Scientist: What is the target, and where does the antibody sit on it?

Colleague: It is cytochrome c oxidase subunit 6B-like protein new16 from Microascales, possibly just one domain of it. What we say about binding here comes from predicted structures, not from any experiment. The site is mostly helical. Trp32, Phe39, Trp76, Tyr79, Phe80 and Trp83 give it an aromatic face, Arg12, Arg25, Arg28 and Arg35 give it positive charge, and a loop from Gly19 to Thr24 lies alongside.

Target sequence: MGLFGSSKEETRREAVRSGSAVPTRSERLLCWAARDAYFACLDANNIVNAHAEAAAAAAKCPAESKEFERDCARQWVKYFKDWRVADDARRKRIEKLEKEGAEPINLAVRPVN

Scientist: And here is the antibody Fv we start from, heavy chain then light. I'll write its residues with H: or L:, leave the target's bare, and number each chain sequentially.

Starting sequences: VH: EVQLVQSGPELKKPGASVKVSCKASGYNFELYLHNWVRQAPGQGLEWMGWIMVFFGETTYADDFKGRFVFSLDTSVSTAYLQISSLKAEDTAVYYCERDDFNNNWGQGTLVTVSS VL: DIQVTQSPSSLSASVGDRVTITCITSTDIDDALNWYQQKPGKVPKLLISGASLLLPGVPSRFSGSGSGTDFTLTISSLQPEDVATYYCLQDKSWSWTFGQGTKVEIK

Structure prediction before any mutation:
Amino acid sequence: MGLFGSSKEETRREAVRSGSAVPTRSERLLCWAARDAYFACLDANNIVNAHAEAAAAAAKCPAESKEFERDCARQWVKYFKDWRVADDARRKRIEKLEKEGAEPINLAVRPVN
Amino acid sequence: EVQLVQSGPELKKPGASVKVSCKASGYNFELYLHNWVRQAPGQGLEWMGWIMVFFGETTYADDFKGRFVFSLDTSVSTAYLQISSLKAEDTAVYYCERDDFNNNWGQGTLVTVSS
Amino acid sequence: DIQVTQSPSSLSASVGDRVTITCITSTDIDDALNWYQQKPGKVPKLLISGASLLLPGVPSRFSGSGSGTDFTLTISSLQPEDVATYYCLQDKSWSWTFGQGTKVEIK
């Protein structure tokens, strides 16, 4: 129910997690560190999509997942997990184009009027 | 290697507009928050606001609400600062900075507003 | 907006001296205070976050202390390369505020 610490500390943590408060620099730096530790653990266990492989992510990276969800806004946690999937898909598309002889440049998109 | 490279100096007349760019490389641009900071000649630092690339959300300091607009283009990993209706007091060096422990600043862009 | 008052506006000290710079905020900001260094002709550099957390690569002669409304940056033994203007920045609220700066010079 309650924490053994101050209810004001838990109120602040929940305000940051819910997005009703913007995290301070120190709070953001904890979030970045927790995200990076979680990503490193997922990489070590060959997990790209933490949503689709939720059971494996929870089993292999329990401490990292707990700290990531503790220290970051919930919308940020979701975004960073989704970003892994999008980034992996983008890298795989580039690799496929390079194997088919394409140059790794912005050939597909030209900013023309 | 993490780099932020800003566009070159600008000389403008009052009433014109300017768009300063800040191109990021060596990191995943979409995972970071970026600050804009102003320094008029011989003056102190002014925090202008930040943009969170991962949501496109912005916050502006009170003195910078209105004529100052932050934007981004994730396809080229670039943040932008646009200033409209330029005034002489907008003459300053404008910095972009990545929010982290590693002190990643752009080199600054001097914008000069003169008749 | 939360007001931040920095003092002194400038100081001159000898190599080896202990240097103290203060920031006072208009409201309680807990520990949401950062310290920056800007050497002449250079871009600013974050030294300290959260009032007292020293960033990687920053010399250990730099330290920060305080909470609430009163904050201090200390250089335990001033070195020639510490000639710079120092700024504090509060980031407790949605709108952040720099102090006006303290210029540090060597006698």
């Amino acid at each position: 129910m309650g924490l053994f610490g101050s209810s004001k500390e838990e109120t602040r943590r929940e305000a940051v997690r819910s997005g009703s408060a913007v995290p301070t620099r120190s709070e953001r730096l904890l979030c970045w560190a927790a995200r990076d530790a979680y990503f490193a653990c997922l990489d070590a266990n060959n997990i790209v999509n933490a949503h689709a492989e939720a059971a494996a992510a929870a089993a292999k990276c329990p401490a990292e997942s707990k700290e990531f969800e503790r220290d970051c806004a919930r919308q940020w946690v979701k975004y960073f997990k989704d970003w892994r999937v999008a980034d992996d898909a983008r890298r795989k598309r580039i690799e496929k184009l390079e194997k088919e002889g394409a140059e790794p440049i912005n050939l597909a998109v030209r900013p023309v009027n | 290697e993490v780099q932020l490279v800003q566009s070159g100096p600008e000389l403008k007349k009052p009433g014109a507009s300017v768009k300063v760019s800040c191109k990021a490389s060596g990191y995943n641009f979409e995972l970071y928050l970026h600050n804009w900071v102003r320094q008029a000649p011989g003056q102190g630092l002014e925090w202008m606001g930040w943009i969170m690339v991962f949501f496109g959300e912005t916050t502006y300091a009170d003195d910078f609400k209105g004529r100052f607009v932050f934007s981004l283009d994730t396809s080229v990993s670039t943040a932008y600062l646009q200033i409209s209706s330029l005034k002489a007091e907008d003459t300053a060096v404008y910095y972009c900075e990545r929010d982290d422990f590693n002190n990643n600043w752009g080199q600054g862009t001097l914008v000069t507003v003169s008749s | 907006d939360i007001q931040v008052t920095q003092s002194p506006s400038s100081l001159s000290a000898s190599v080896g001296d202990r240097v103290t710079i203060t920031c006072i905020t208009s409201t309680d900001i807990d520990d949401a205070l950062n310290w920056y260094q800007q050497k002449p002709g250079k871009v600013p550099k974050l030294l300290i976050s959260g009032a007292s957390l020293l960033l990687p690569g920053v010399p250990s002669r730099f330290s920060g202390s305080g909470s609430g409304t009163d904050f201090t940056l200390t250089i335990s033994s001033l070195q020639p390369e510490d000639v710079a203007t120092y700024y504090c920045l509060q980031d407790k609220s949605w709108s952040w505020t720099f102090g006006q700066g303290t210029k540090v010079e060597i006698k």

Scientist: That is the first parent. Round one has three swaps: H:phenylalanine 55 to methionine, L:aspartate 91 to arginine and L:tryptophan 96 to tyrosine. H:Phe55 packs against Gln75, Trp76 and Tyr79. L:Asp91 touches Thr24 and Arg25 and hydrogen-bonds to Arg25's backbone, while L:Trp96 lies on Arg28. What happens?

Colleague: The round ranks far worse, so the parent stays. H:Met55 keeps only Tyr79, L:Tyr96 moves to Val22, and L:Arg91 ends up near Arg28. The pose shifts, and H:Asp99 loses its salt bridge with Arg25. Putting a positive charge beside an arginine is a likely part of the problem.

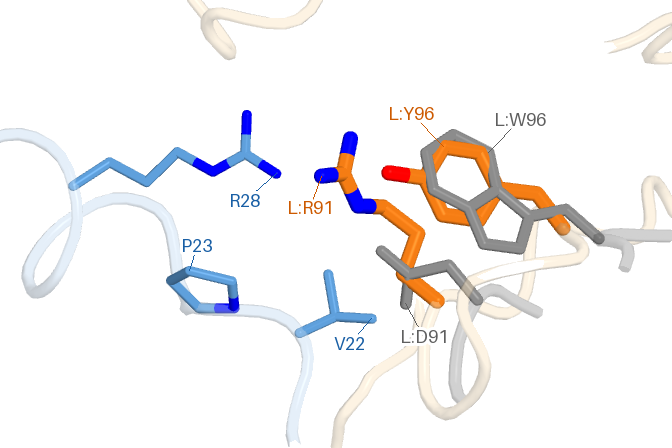
Close-up of L:aspartate 91 to arginine and L:tryptophan 96 to tyrosine near Val22, Pro23 and Arg28, with the old side chains gray, the new ones orange, the target's residues blue, and the old binder laid onto the new pose. Throughout, dashed lines are the polar contacts of just the one model drawn; only those that persist from model to model count as bonds in the text.

Scientist: Next, H:leucine 31 to aspartate, H:phenylalanine 55 to tyrosine and H:phenylalanine 101 to leucine. H:Leu31 packs among Arg35, Phe39, Phe80 and Trp83, and its backbone hydrogen-bonds to Arg35. H:Phe101 rests on Leu29.

Colleague: The predicted effect is strongly negative, and the parent is unchanged. The model can't place this variant with confidence, so there are no new contacts to read. A charged aspartate probably suits the aromatic surroundings of position 31 poorly, but the round doesn't isolate it.

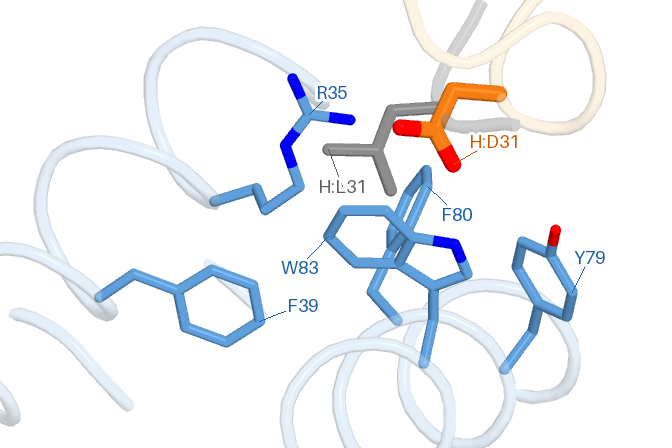
Close-up of H:leucine 31 to aspartate, with Arg35, Phe39, Tyr79, Phe80 and Trp83.

Scientist: What about a gentler change there, H:leucine 31 to isoleucine, with H:phenylalanine 55 to serine and H:aspartate 99 to threonine? H:Asp99 forms salt bridges with Arg25 and Arg28 and hydrogen-bonds to Trp32.

Colleague: This set is predicted to bind much more weakly than the parent, which stands. Again, no trustworthy placement emerges. Threonine has no charge to offer the two arginines, which may matter most here, though serine also gives up an aromatic ring.

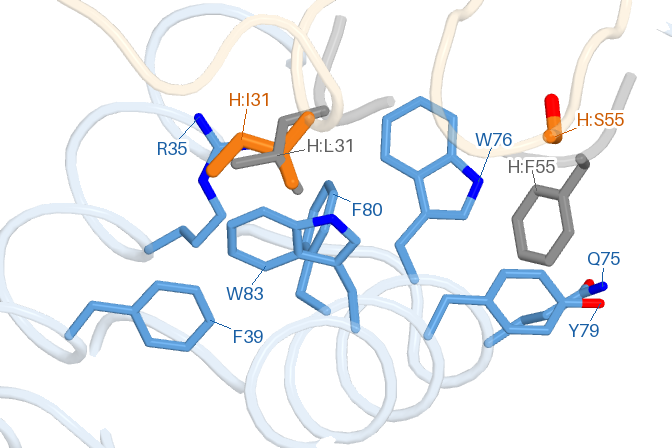
Close-up of H:leucine 31 to isoleucine and H:phenylalanine 55 to serine, with Arg35, Phe39, Gln75, Trp76, Tyr79, Phe80 and Trp83.

Scientist: Now two neighbours together: H:phenylalanine 54 to leucine and H:phenylalanine 55 to leucine, plus H:aspartate 99 to arginine. H:Phe54 covers Trp32, Trp76, Tyr79 and Phe80.

Colleague: It is computed to be highly unfavorable, so we keep the parent. The binding pose is too uncertain to interpret. Arginine at 99 would reverse the charge facing Arg25 and Arg28, a plausible source of repulsion, but the leucines could contribute too.

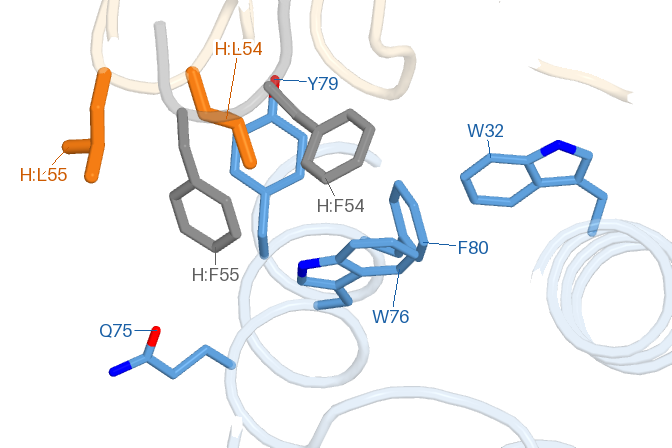
Close-up of H:phenylalanine 55 to leucine and H:phenylalanine 54 to leucine, with Trp32, Gln75, Trp76, Tyr79 and Phe80, the variant laid onto the earlier design's pose.

Scientist: Suppose position 99 becomes aromatic: H:aspartate 99 to phenylalanine, with H:phenylalanine 101 to isoleucine and L:serine 49 to glutamate. L:Ser49 packs against Arg25.

Colleague: These swaps are predicted to destabilize the complex severely, and the parent holds. The model gives no reliable pose. Phenylalanine cannot replace aspartate's salt bridges, and the new acid at L:49 evidently doesn't make up the difference in the prediction.

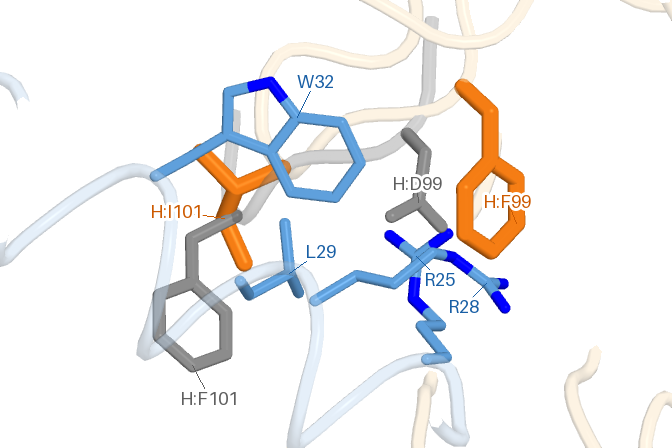
Close-up of H:aspartate 99 to phenylalanine and H:phenylalanine 101 to isoleucine, with Arg25, Arg28, Leu29 and Trp32.

Scientist: Then H:leucine 31 to arginine, H:glutamate 97 to arginine and L:glycine 50 to asparagine. H:Glu97 has a salt bridge with Arg25, and the backbone of L:Gly50 hydrogen-bonds to Ser26.

Colleague: Far worse again in the ranking; the parent doesn't change. Where the new side chains would settle is unclear. Two added arginines, one near Arg35 and one near Arg25, probably bring like charges together.

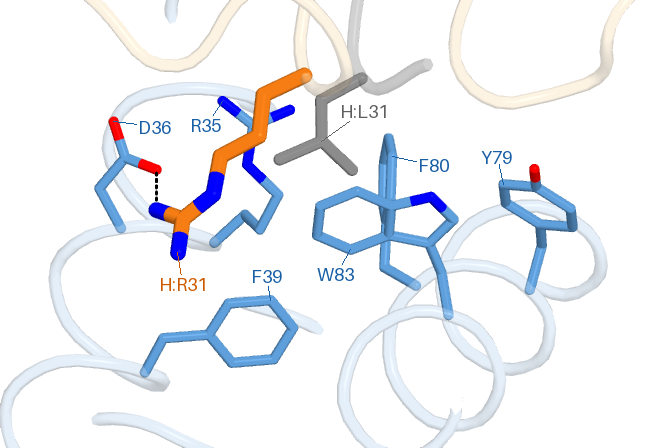
Close-up of H:leucine 31 to arginine, with Arg35, Asp36, Phe39, Tyr79, Phe80 and Trp83.

Scientist: Let's trim the heavy chain: H:methionine 52 to serine, H:phenylalanine 54 to valine and H:glutamate 97 to tyrosine. H:Met52 packs on Trp76.

Colleague: The predicted loss is large, and the parent stays. This time the contacts are readable. H:Val54 keeps Tyr79 and Phe80 but loses Trp32 and Trp76, while H:Ser52 and H:Tyr97 hold nothing steadily. The smaller side chains at 52 and 54 likely cover too little of the aromatic face, and the salt bridge from 97 is gone as well.

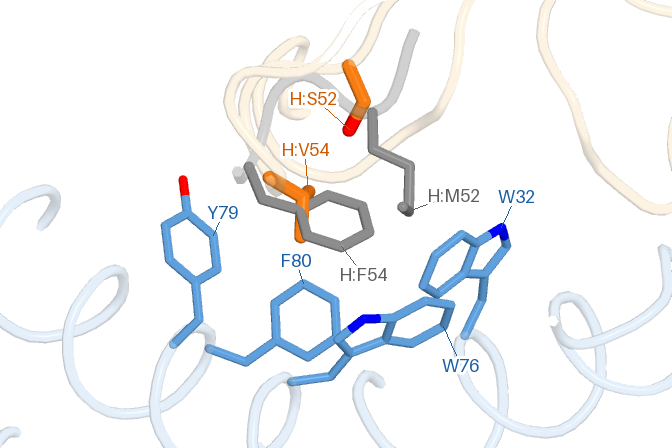
Close-up of H:phenylalanine 54 to valine and H:methionine 52 to serine, with Trp32, Trp76, Tyr79 and Phe80.

Scientist: Does a ring with a hydroxyl work at that spot? The swaps are H:phenylalanine 54 to tyrosine, L:serine 49 to asparagine and L:aspartate 91 to phenylalanine.

Colleague: This one ranks worse, though not drastically, and isn't carried forward. H:Tyr54 hydrogen-bonds to Gln75 and packs there and on Tyr79, but leaves Trp32, Trp76 and Phe80. L:Phe91 touches Arg25 and Ser26, L:Asn49 has no lasting contact, and the pose shifts. Tyrosine's polarity may favor Gln75 over the aromatic cluster.

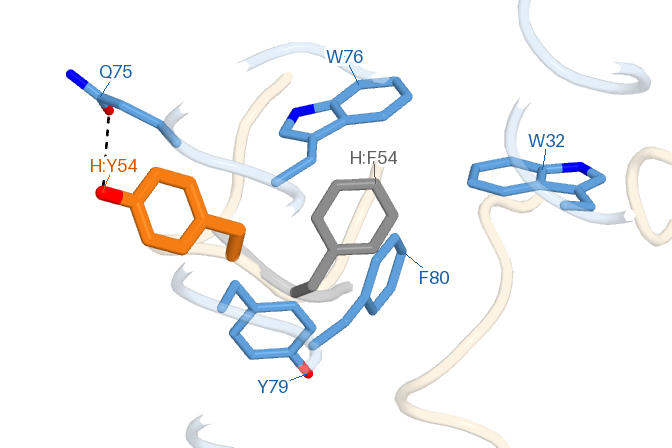
Close-up of H:phenylalanine 54 to tyrosine, with Trp32, Gln75, Trp76, Tyr79 and Phe80.

Scientist: Next come H:leucine 33 to isoleucine, H:phenylalanine 55 to isoleucine and L:lysine 92 to arginine. H:Leu33 only grazes Arg28 and Trp32, and L:Lys92 has no steady partner.

Colleague: The trio is predicted to bind more tightly, so all three swaps go into a new parent. H:Ile33 now packs on Trp32, as does H:Tyr32. H:Ile55 keeps Tyr79 but drops Gln75 and Trp76, H:Phe54 loses Tyr79, and L:Arg92 sits near Arg12, a like charge. The apolar contact with Trp32 may help, but the contacts don't fully explain the gain.

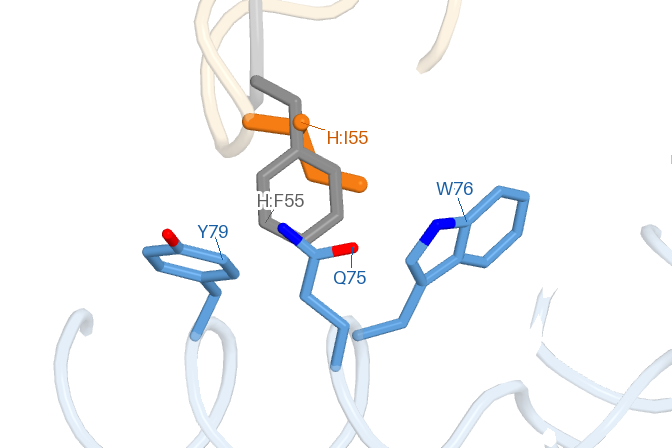
Close-up of H:phenylalanine 55 to isoleucine, with Gln75, Trp76 and Tyr79.

Scientist: On that parent, try H:leucine 31 to proline, H:aspartate 99 to leucine and L:aspartate 91 to serine. L:Asp91 now also has a salt bridge with Arg28.

Colleague: The predicted effect is negative and large; the parent remains. No dependable pose comes out. Two acids that face arginines disappear at once, which probably weakens the charge match, though proline may do harm of its own.

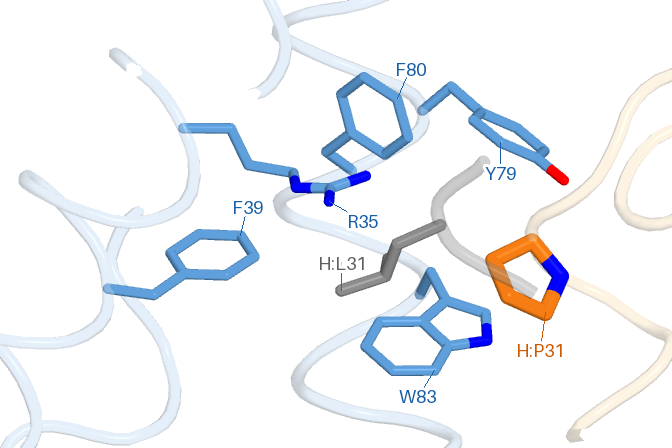
Close-up of H:leucine 31 to proline, with Arg35, Phe39, Tyr79, Phe80 and Trp83.

Scientist: How about larger side chains: H:leucine 31 to phenylalanine and H:valine 53 to phenylalanine, with H:phenylalanine 101 to threonine? H:Val53 only brushes Arg110.

Colleague: It is computed to be unfavorable, so the parent is kept. H:Phe31 retains the backbone bond to Arg35 and reaches Phe39 as well as Phe80 and Trp83. H:Phe53 merely grazes Tyr79, and H:Thr101 stays on Leu29. Elsewhere, H:Glu97 loses its salt bridge and H:Asp99 its backbone bond to Trp32. Those polar losses may outweigh the extra packing.

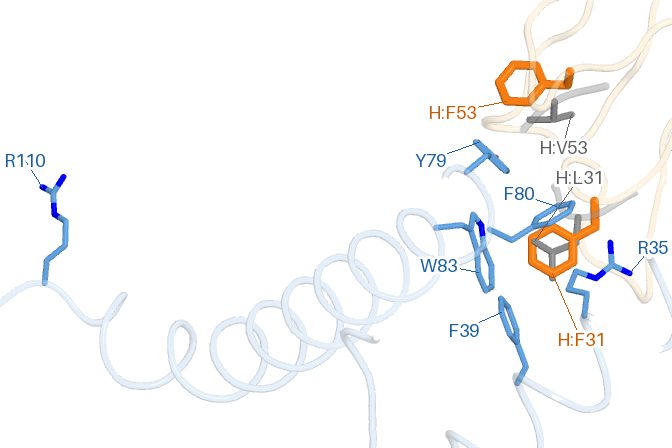
Close-up of H:leucine 31 to phenylalanine and H:valine 53 to phenylalanine, with Arg35, Phe39, Tyr79, Phe80, Trp83 and Arg110.

Scientist: Now H:isoleucine 33 back to leucine, with H:glutamate 97 to proline and H:aspartate 100 to isoleucine. The backbone of H:Asp100 hydrogen-bonds to Arg25.

Colleague: That combination ranks much worse, leaving the parent in place. The prediction offers no confident arrangement. Proline at 97 removes a negative charge facing Arg25, one plausible cause among three.

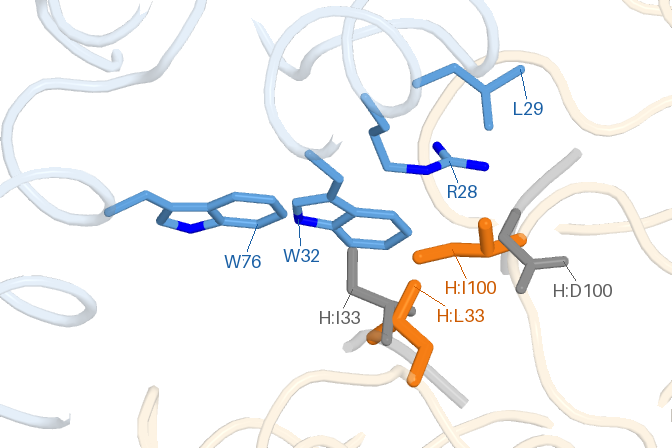
Close-up of H:aspartate 100 to isoleucine and H:isoleucine 33 to leucine, with Arg28, Leu29, Trp32 and Trp76.

Scientist: Position 100 again, but smaller: H:aspartate 100 to alanine, H:phenylalanine 101 to proline and L:leucine 53 to asparagine. L:Leu53 barely reaches Ser26.

Colleague: Together they are predicted to stabilize the complex, and all three join the parent. H:Ala100 packs on Leu29, H:Pro101 just grazes Arg25, and L:Asn53 touches nothing steadily. L:Ser49 gains a hydrogen bond to Arg25, yet H:Glu97 and H:Asp99 lose their salt bridges with that residue. Small, apolar alanine may suit Leu29, but the contacts alone don't account for the improvement.

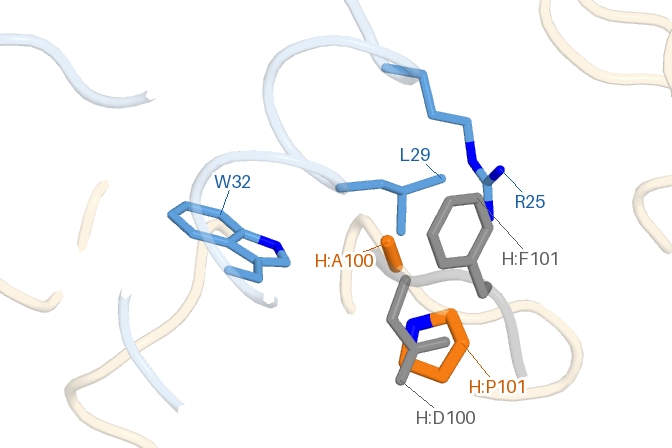
Close-up of H:aspartate 100 to alanine and H:phenylalanine 101 to proline, with Arg25, Leu29 and Trp32.

Scientist: With that parent, consider H:leucine 31 to tryptophan, H:isoleucine 33 to glutamine and H:aspartate 99 to glutamate. H:Asp99 now bridges only Arg28.

Colleague: The variant ranks worse, and the parent is retained. H:Trp31 reproduces leucine's contacts, and H:Glu99 makes salt bridges with both Arg25 and Arg28. H:Gln33, however, leaves Trp32 for Arg28. Swapping an apolar side chain for a polar one beside Trp32 may be the cost.

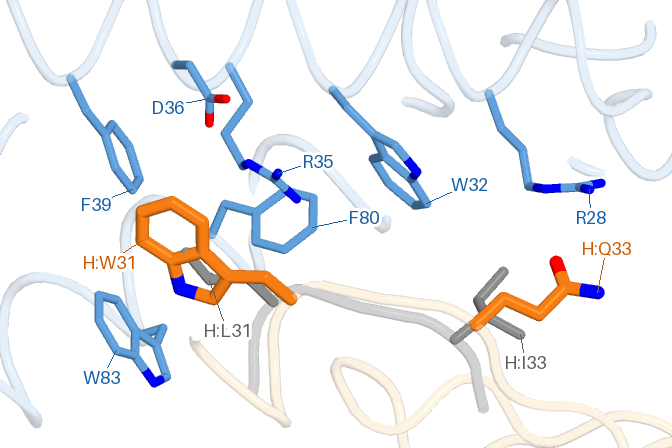
Close-up of H:leucine 31 to tryptophan and H:isoleucine 33 to glutamine, with Arg28, Trp32, Arg35, Asp36, Phe39, Phe80 and Trp83.

Scientist: What if 54 gets the biggest ring? That's H:phenylalanine 54 to tryptophan, with H:leucine 31 to glutamine and L:tryptophan 94 to valine. H:Phe54 currently covers Trp32, Trp76 and Phe80, and L:Trp94 packs on Val22.

Colleague: Binding is predicted to be weaker, so the swaps are dropped. H:Trp54 adds Tyr79 to the old contacts, but H:Gln31 loses Phe39, L:Val94 hardly meets Val22, and H:Ile33 comes off Trp32. Reduced apolar cover at those other positions may cancel what tryptophan gains.

Scientist: And the opposite extreme, H:phenylalanine 54 to glycine, with L:asparagine 34 to phenylalanine and L:arginine 92 to phenylalanine? L:Asn34 barely meets Arg25, and L:Arg92 is still near Arg12.

Colleague: The prediction comes out unfavorable, and the parent survives. H:Gly54 only skims Tyr79. L:Phe34 packs on Arg25, but L:Leu46 and L:Ser49 lose their contacts there, and L:Phe92 scarcely touches Thr24. Glycine has no side chain to cover the aromatic cluster, a likely weakness.

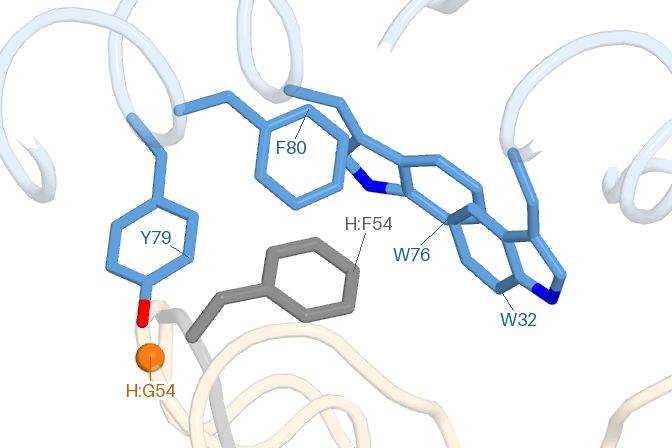
Close-up of H:phenylalanine 54 to glycine, with Trp32, Trp76, Tyr79 and Phe80.

Scientist: Consider more acid in the third heavy loop: H:aspartate 99 to glutamate and H:alanine 100 to aspartate, with L:serine 93 to glycine. L:Ser93 only grazes Val22.

Colleague: The complex is predicted to be far less stable, so the parent stays. Oddly, H:Glu99 bridges both Arg25 and Arg28, and H:Glu97 regains Arg25. H:Asp100 barely touches Arg25, Leu29 and Trp32, L:Gly93 changes little, and L:Ser49 loses Arg25. The contacts don't explain so large a drop.

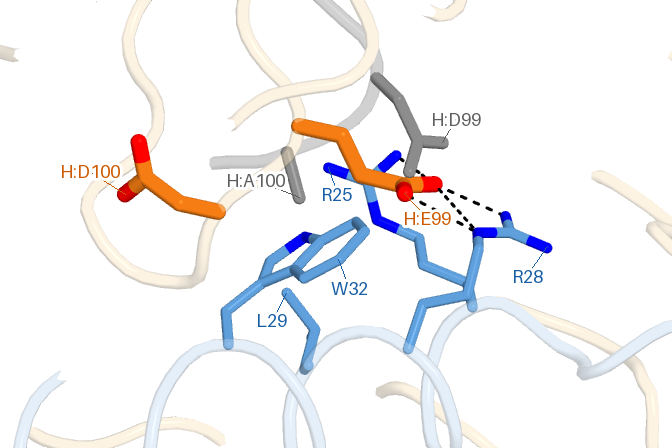
Close-up of H:aspartate 99 to glutamate and H:alanine 100 to aspartate, with Arg25, Arg28, Leu29 and Trp32.

Scientist: Now a light-chain round: L:isoleucine 29 to valine, L:tryptophan 94 to leucine and L:tryptophan 96 to proline. L:Ile29 has no steady contact, and L:Trp96 still packs on Arg28.

Colleague: It ranks level with the parent, which is kept. L:Leu94 holds Val22, while L:Pro96 and L:Val29 have no lasting contact. H:Trp50 gains Val22 and Arg28, and H:Glu97 regains its salt bridge, but L:Ser49 loses Arg25 and L:Asp91 loses its bridge to Arg28. Gains and losses may simply balance.

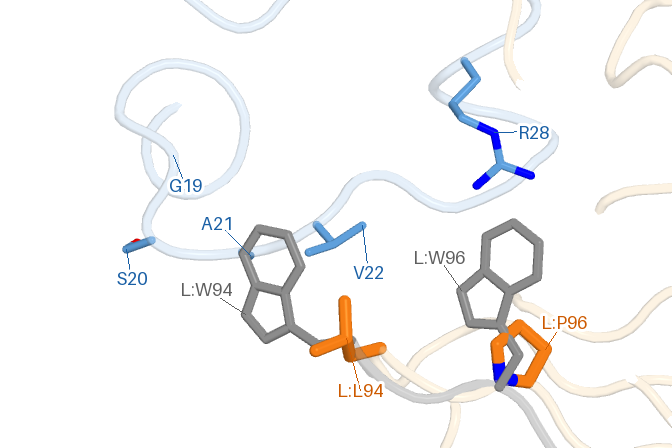
Close-up of L:tryptophan 94 to leucine and L:tryptophan 96 to proline, with Gly19, Ser20, Ala21, Val22 and Arg28.

Scientist: So which design is the overall best?

Colleague: The parent formed at H:Ala100, H:Pro101 and L:Asn53, which also carries H:Ile33, H:Ile55 and L:Arg92. It ranks far better than the starting design, with a confidently predicted interface.

Final sequences: VH: EVQLVQSGPELKKPGASVKVSCKASGYNFELYIHNWVRQAPGQGLEWMGWIMVFIGETTYADDFKGRFVFSLDTSVSTAYLQISSLKAEDTAVYYCERDAPNNNWGQGTLVTVSS VL: DIQVTQSPSSLSASVGDRVTITCITSTDIDDALNWYQQKPGKVPKLLISGASNLLPGVPSRFSGSGSGTDFTLTISSLQPEDVATYYCLQDRSWSWTFGQGTKVEIK

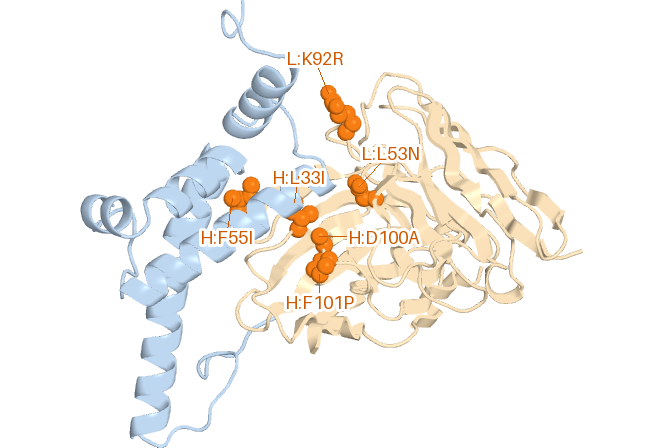
The whole final complex, with the target pale blue, the binder pale orange, and the side chains that differ from the start shown as orange spheres.

Scientist: What does this target want from a binder?

Colleague: The predictions favor apolar cover for the aromatic face. Leucine at H:31 outlasts every replacement, including larger rings that keep its contacts, and phenylalanine at H:54 outlasts smaller, larger and more polar ones. Isoleucine is favored at H:33 and H:55, and methionine stays at H:52.

Scientist: And around the arginines?

Colleague: Acids. Aspartate at H:99 and L:91 is worth keeping; even glutamate at H:99 appears only in losing rounds. Glutamate at H:97 also stays, though its salt bridge comes and goes. Avoid new arginines facing Arg25, Arg28 or Arg35. L:Arg92 is tolerated near Arg12, but its like charge is no model to copy. More acid isn't always better either: small alanine is favored at H:100, next to Leu29.

Scientist: Where is there freedom?

Colleague: L:94 seems to need an apolar side chain large enough to cover Val22, tryptophan or leucine, and L:96 may tolerate proline. Since swaps always came in threes, these are leanings for each position, not isolated effects.